# Designing a minibinder for a bacterial ubiquitin-like domain

The target is a ubiquitin-like domain-containing protein from a Gemmatimonadaceae bacterium.

Target sequence: MTSIPFVQSLRTTRDVIRVGDANGAALYVRVEVPDVWDVVRVAASPDASVQSVKSAALAELVPGAEERAWVIKLRGFEVLDESRSLTQAGAVNGTIFLLTHRRRRAVK

Starting binder: QHHYSMEDALDYFAIVEERIVQKGDPELERKAEVIRDLIVFAYNFGLESQAIIQALIDEVRNLEALL

A model of the two together, with the target as the first chain:
Amino acid sequence: MTSIPFVQSLRTTRDVIRVGDANGAALYVRVEVPDVWDVVRVAASPDASVQSVKSAALAELVPGAEERAWVIKLRGFEVLDESRSLTQAGAVNGTIFLLTHRRRRAVK
Amino acid sequence: QHHYSMEDALDYFAIVEERIVQKGDPELERKAEVIRDLIVFAYNFGLESQAIIQALIDEVRNLEALL
């Protein structure tokens, strides 16, 4: 069974990005960024802030991004206080964050 | 019938996709990849008519039903 080429082009091949000091248990999460058709996988300390995960994803996928222009969501809700830890925000191992531009404009 | 936005479709898909990843079923992951491509395409090209959004939501519901 083989992947179709378009699906393959949307899949990241990069190594897991590490955030925080994960000497103990790490949470493995994904940050999906539809605006650039890509995703990053993140291994983070449960104590790491949502902001640090957001910053890592943007640094990788959207270099030079104005971070205030991007919304990170968990299970349909914007994480309003990005200083909260992943655990405080409700993330668990396998969590998928959605990261989108606030003022997205489609190419027409 | 609900009145949804494209953001609602993305949000709902991410919730279902999280459950699929946690289940670890390769067949479901392949189905999810196809649906993700459709939603992301519609999102990026501004294909946001109610008929399109409803069709995408229905595909996510069909995917969720397999869990």

Every structure and outcome here is computed, so whatever is said about binding is a prediction and not a measurement.

## Binder positions 17 and 43

The first variant combines E17D and Y43H, and predicted affinity falls sharply against the reference, the best design so far, which for now is the starting binder. There, E17 on helix 1 lies against target I96, near the like-charged E32. Y43 on helix 2 rests on the target's P34, D35 and R104, hydrogen-bonding to D35 and, through backbone, to R104. The variant cannot be placed reliably, and either substitution could be responsible.

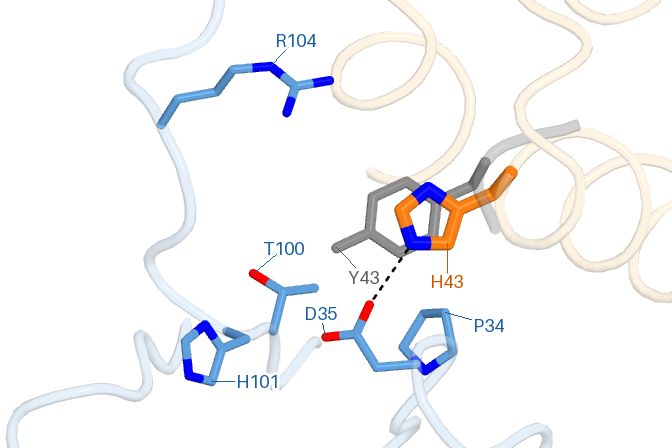
Y43H near target P34, D35 and R104, with the old side chain gray, the new one orange and target residues blue. Here and below, any dashes link polar atoms that lie close in one sampled model; the text counts only contacts that most of the models share.

Pairing E17A with Y43R also brings a large predicted loss, again without a dependable complex. Alanine offers target I96 less surface, while arginine replaces a flat ring with a flexible positive chain near target R104. Both are plausible costs.

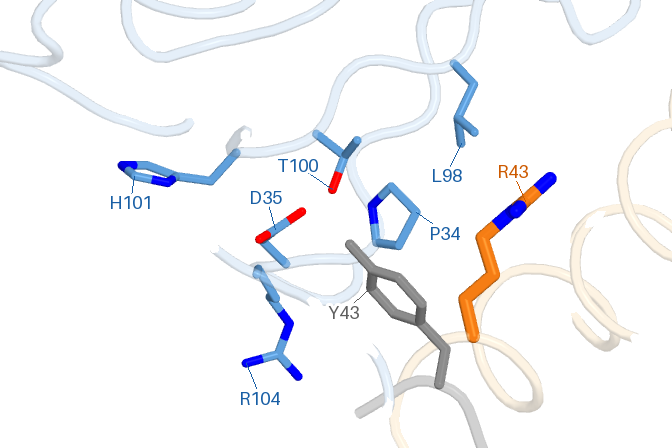
Y43R near target P34, D35 and R104.

## The margins of the interface

Binder R30Y, on helix 2, leaves predicted affinity about the same. Neither side chain keeps steady contact with the target. Nearby, target W37 gains a hydrogen bond from binder D37 and loses contact with binder N44 and F45, to no net effect.

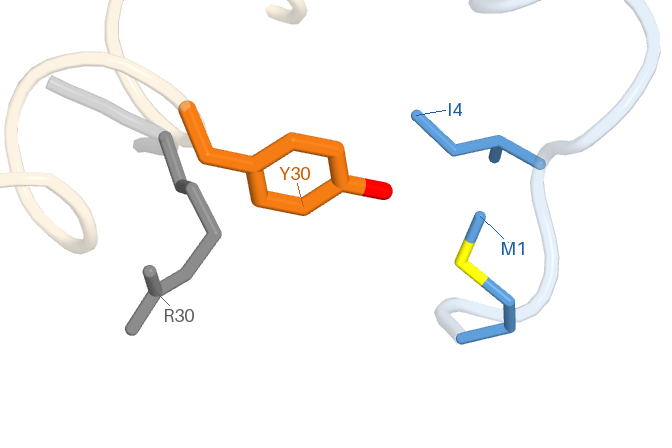
Binder R30Y with target M1 and I4.

Q22E makes no appreciable difference to predicted affinity. The glutamine on helix 1 only grazes the target's V92–G94 loop, and glutamate has no lasting contact, so there is probably little to lose.

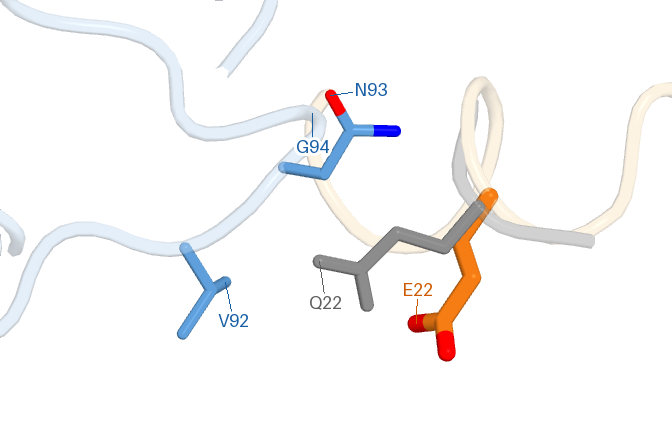
Q22E beside target V92, N93 and G94.

With E7R, predicted affinity holds level. The glutamate on helix 1 brushes target K73, whereas arginine hydrogen-bonds to target T100 and the backbone of H101. Exposed hydrogen bonds may earn little because water competes for them. The starting binder remains the reference.

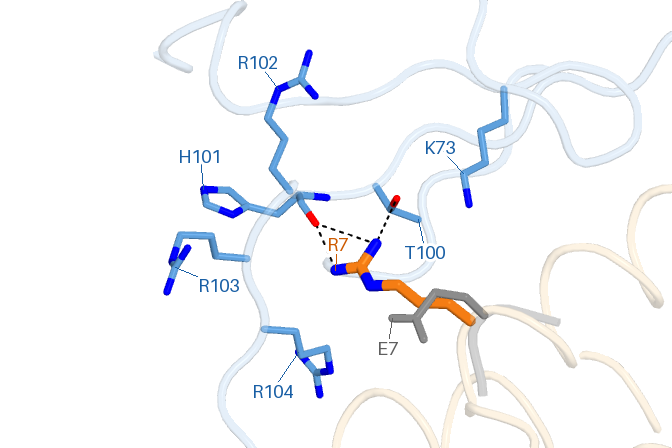
E7R near target K73, T100 and H101.

## Helix 1 and the target's charged residues

E17D together with E48D decreases predicted affinity. D17 stays against target I96 and forms a salt bridge with target R30, while binder loop position 48 has no steady contact either way. Elsewhere, binder E18 leaves I96 and binder R36 approaches the like-charged target R11, which may offset the new bridge. Since E17D permits a defined complex here, Y43H looks the likelier cause of the first variant's disruption.

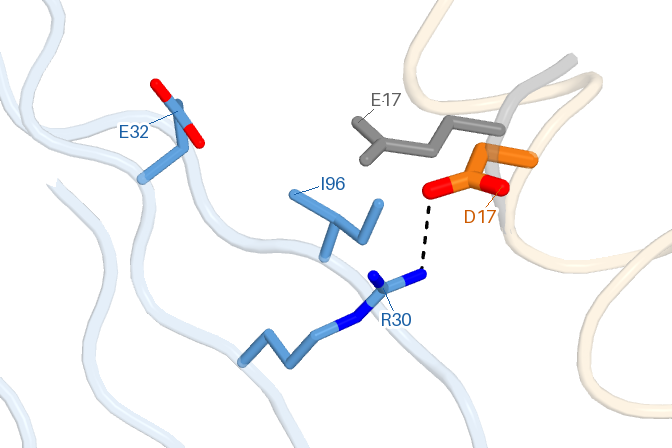
E17D among target R30, E32 and I96.

The D11A and E18I variant shows a steep predicted loss. In the reference, binder D11 forms a salt bridge with target K73 and touches G76, while binder E18 pairs with target R75 and lies along T95 and I96. Removing these acids leaves no trustworthy binding arrangement, suggesting that charge pairing helps position helix 1.

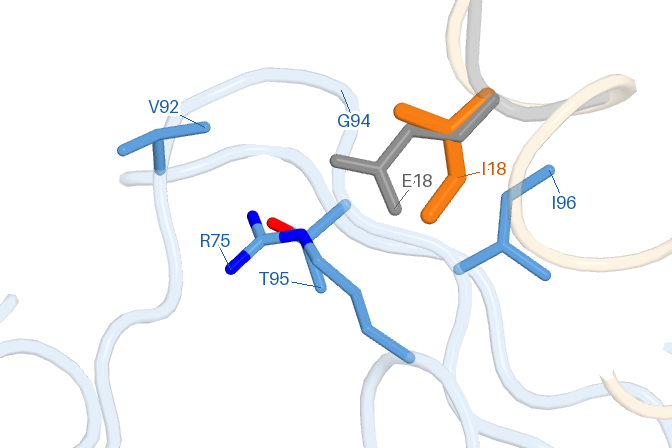
E18I, overlaid on the earlier design's pose, near target R75, T95 and I96.

D11K alone makes predicted affinity fall a long way. The binder's position becomes uncertain, but a likely explanation is that lysine turns the attraction to target K73 into repulsion.

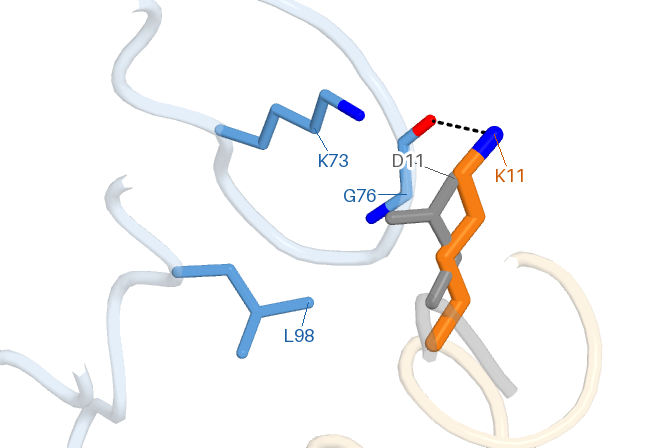
D11K near target K73 and G76.

For E18T, the predicted loss is also large. Threonine is short and neutral, so it gives up the salt bridge to target R75 and only skims G94, T95 and I96. Binder Y43 also slips from target R104 to R103. Position 18 appears to need glutamate's reach, its charge, or both.

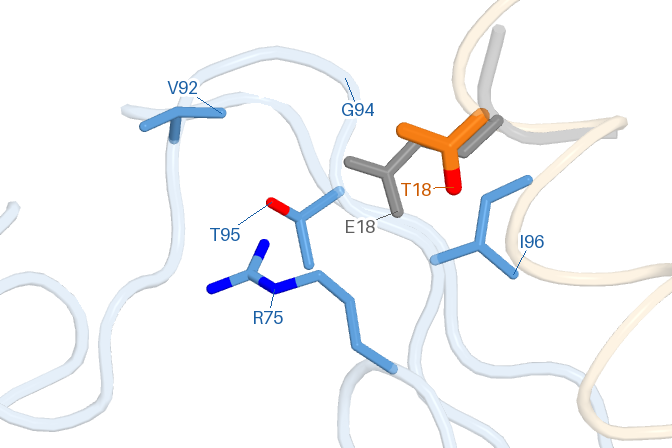
E18T near target R75, G94, T95 and I96.

Combining D11Q with V21Q greatly decreases predicted affinity. Q11 still touches target K73 and G76 but cannot form the salt bridge. Q21 trades valine's contact with target R30 for a hydrogen bond to the backbone of target G94. The missing charge fits the D11K result, though V21Q may contribute.

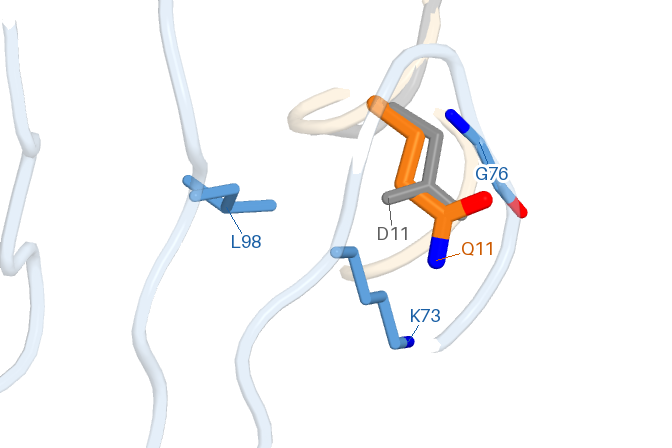
D11Q near target K73 and G76.

## Around target P34 and I96

L10P produces a large predicted loss. Leucine sits against target P34, whereas proline makes only faint contact with target L98. Proline also lacks the backbone NH used in helical hydrogen bonding, so it may distort helix 1.

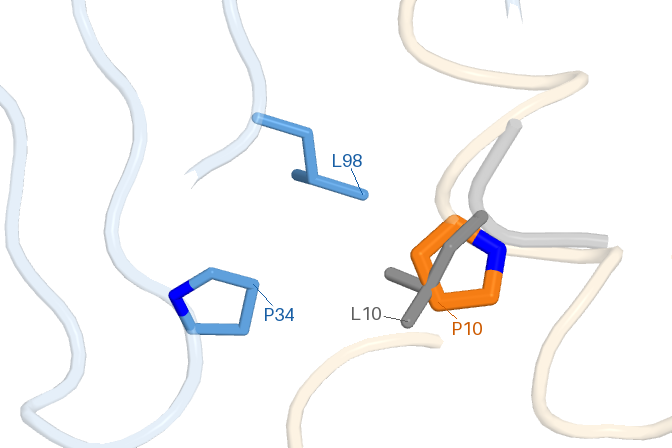
L10P with target P34 and L98.

With E17Y and V21I, predicted affinity rises, and this variant becomes the reference. Y17 keeps the contact with target I96, hydrogen-bonds to target R30 and no longer puts a negative charge beside target E32. I21 lies against R30 as valine did, with a slightly larger hydrophobic side chain. Either substitution could supply the gain, which comes despite binder R36 nearing target R11.

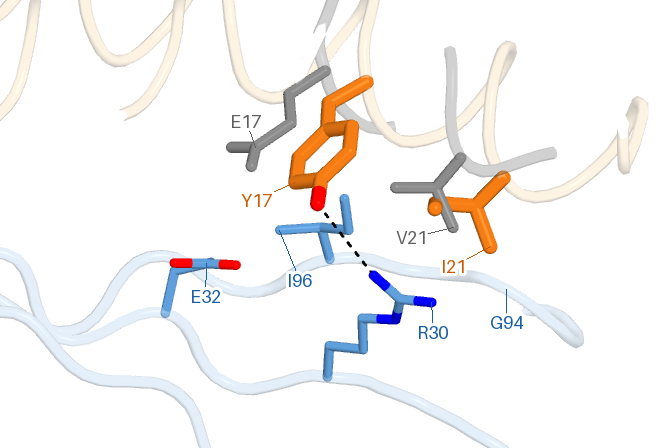
E17Y and V21I with target R30, E32, G94 and I96.

N44G lowers predicted affinity sharply. The asparagine on helix 2 hydrogen-bonds to the backbone of target P34 and leans on target W37, and glycine scarcely reaches either. Its flexibility may also weaken the helix.

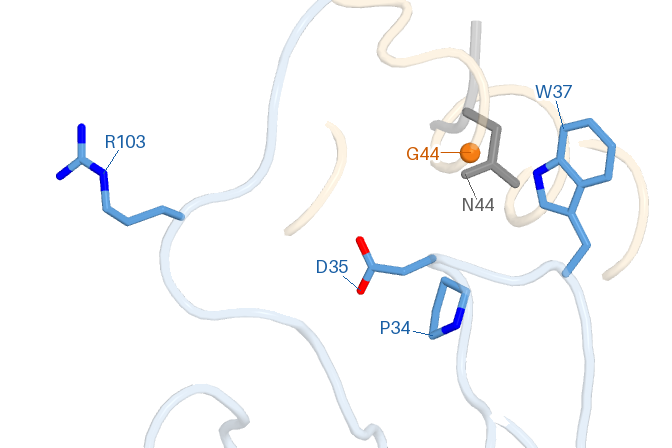
N44G beside target P34 and W37.

Y17M increases predicted affinity and is carried into the reference. Methionine gives up the hydrogen bond to target R30 but stays against I96. Its neighbours adjust: binder A14 moves from target L98 to I96, E18 from I96 to V92, and L10 picks up L98. A flexible nonpolar side chain seems to suit this spot better than one that bonds to R30, consistent with the unrewarded D17 salt bridge.

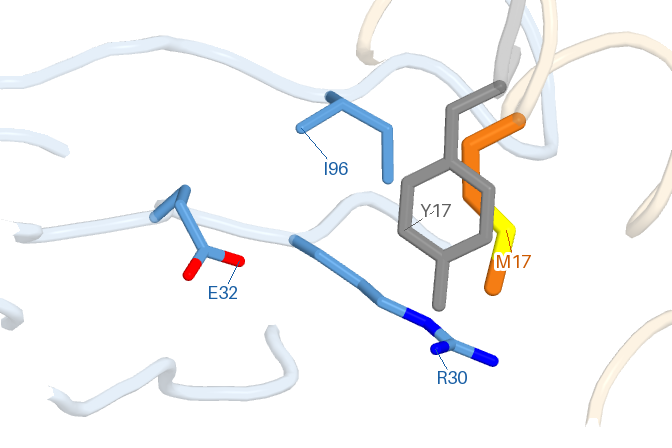
Y17M among target R30, E32 and I96.

Predicted affinity falls with N44Q. Glutamine retains contact with target W37 but loses the hydrogen bond to the P34 backbone, and binder E29 loses a salt bridge with target R30. Glycine lost the same hydrogen bond, so asparagine probably holds its amide at just the length needed.

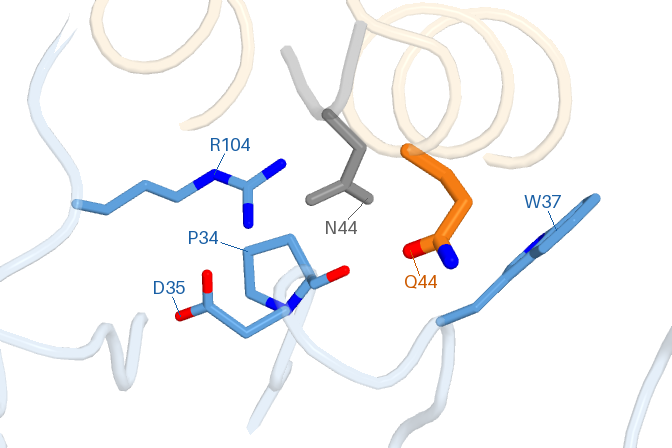
N44Q beside target P34 and W37.

P26A and V40S, both on helix 2, together give a predicted loss. Alanine drops proline's glancing contact with target R11. Valine touches both target P34 and W37, while the smaller, polar serine keeps only W37. That lost nonpolar contact is the likelier cause, although the pair cannot be separated.

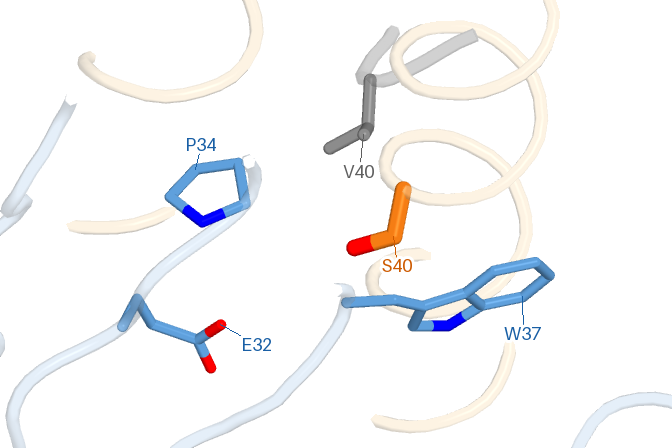
V40S near target P34 and W37.

The L10E and E18L variant suffers a large fall in predicted affinity and has no reliable placement. It puts a charge where binder L10 meets the nonpolar target P34 and L98. It also removes binder E18's salt bridge to target R75 and hydrogen bond to T95, neither of which leucine can make. Either could disrupt the interface.

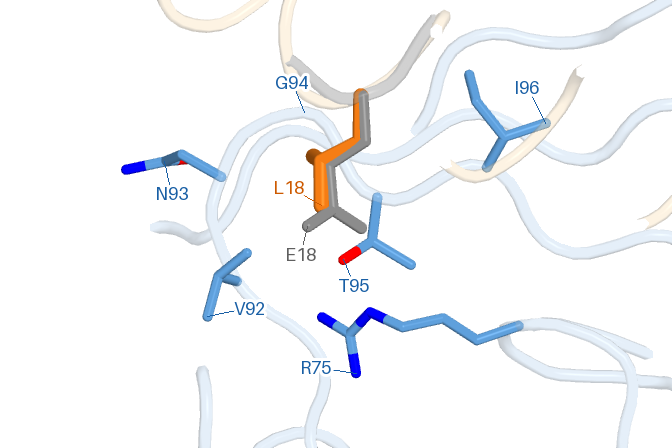
E18L, overlaid on the earlier design's pose, near target R75, V92 and T95.

## Helix 2 beside target E32

R36L brings a predicted gain and is kept. Arginine forms a salt bridge with target E32, while leucine simply rests against that residue. Binder Y43 gains contact and a hydrogen bond with target D35, and A14 replaces L10 against target L98. The lost bridge may have been worth little, since arginine's charge came near target R11 in earlier models and leucine carries no such liability.

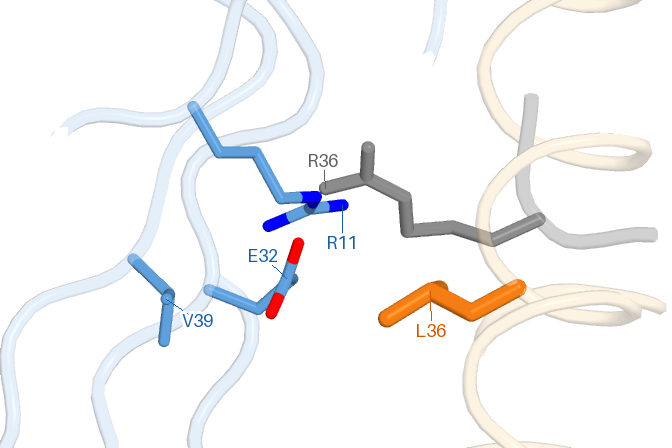
R36L with target R11 and E32.

## The complete interface

The best design carries E17M, V21I and R36L. Its predicted affinity is far higher than that of the starting binder, and its interface is modelled with confidence.

Final binder: QHHYSMEDALDYFAIVMERIIQKGDPELERKAEVILDLIVFAYNFGLESQAIIQALIDEVRNLEALL

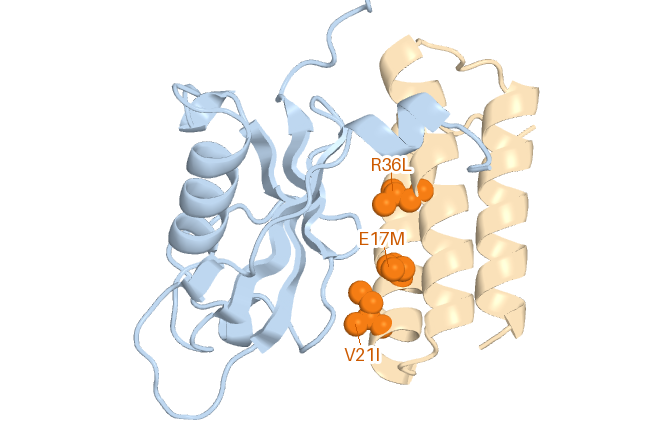
The final complex, with the target pale blue, the binder pale orange and side chains that differ from the start as orange spheres.

## What this target wants from a binder

On helix 1, the predictions favor acids facing the target's positive residues: D11 for K73 and E18 for R75. Around them they favor nonpolar side chains, with binder L10 on target P34, M17 on I96, and I21 against R30, G94 and I96, although I21 was never tested alone.

On helix 2, they favor leucine at 36 beside target E32 and asparagine at 44 for the P34 backbone. Binder V40, against target P34 and W37, and Y43, against P34, D35 and R104, also look worth keeping, on the weaker evidence of paired substitutions. Binder positions 7, 22 and 30 tolerate the replacements tried.

The predictions argue against removing or reversing the charges at binder positions 11 and 18, putting proline at 10, or replacing N44 with glycine or glutamine. They also caution against valuing a polar contact for its own sake: at positions 17 and 36, predicted affinity rises when a hydrogen bond or salt bridge gives way to a nonpolar side chain.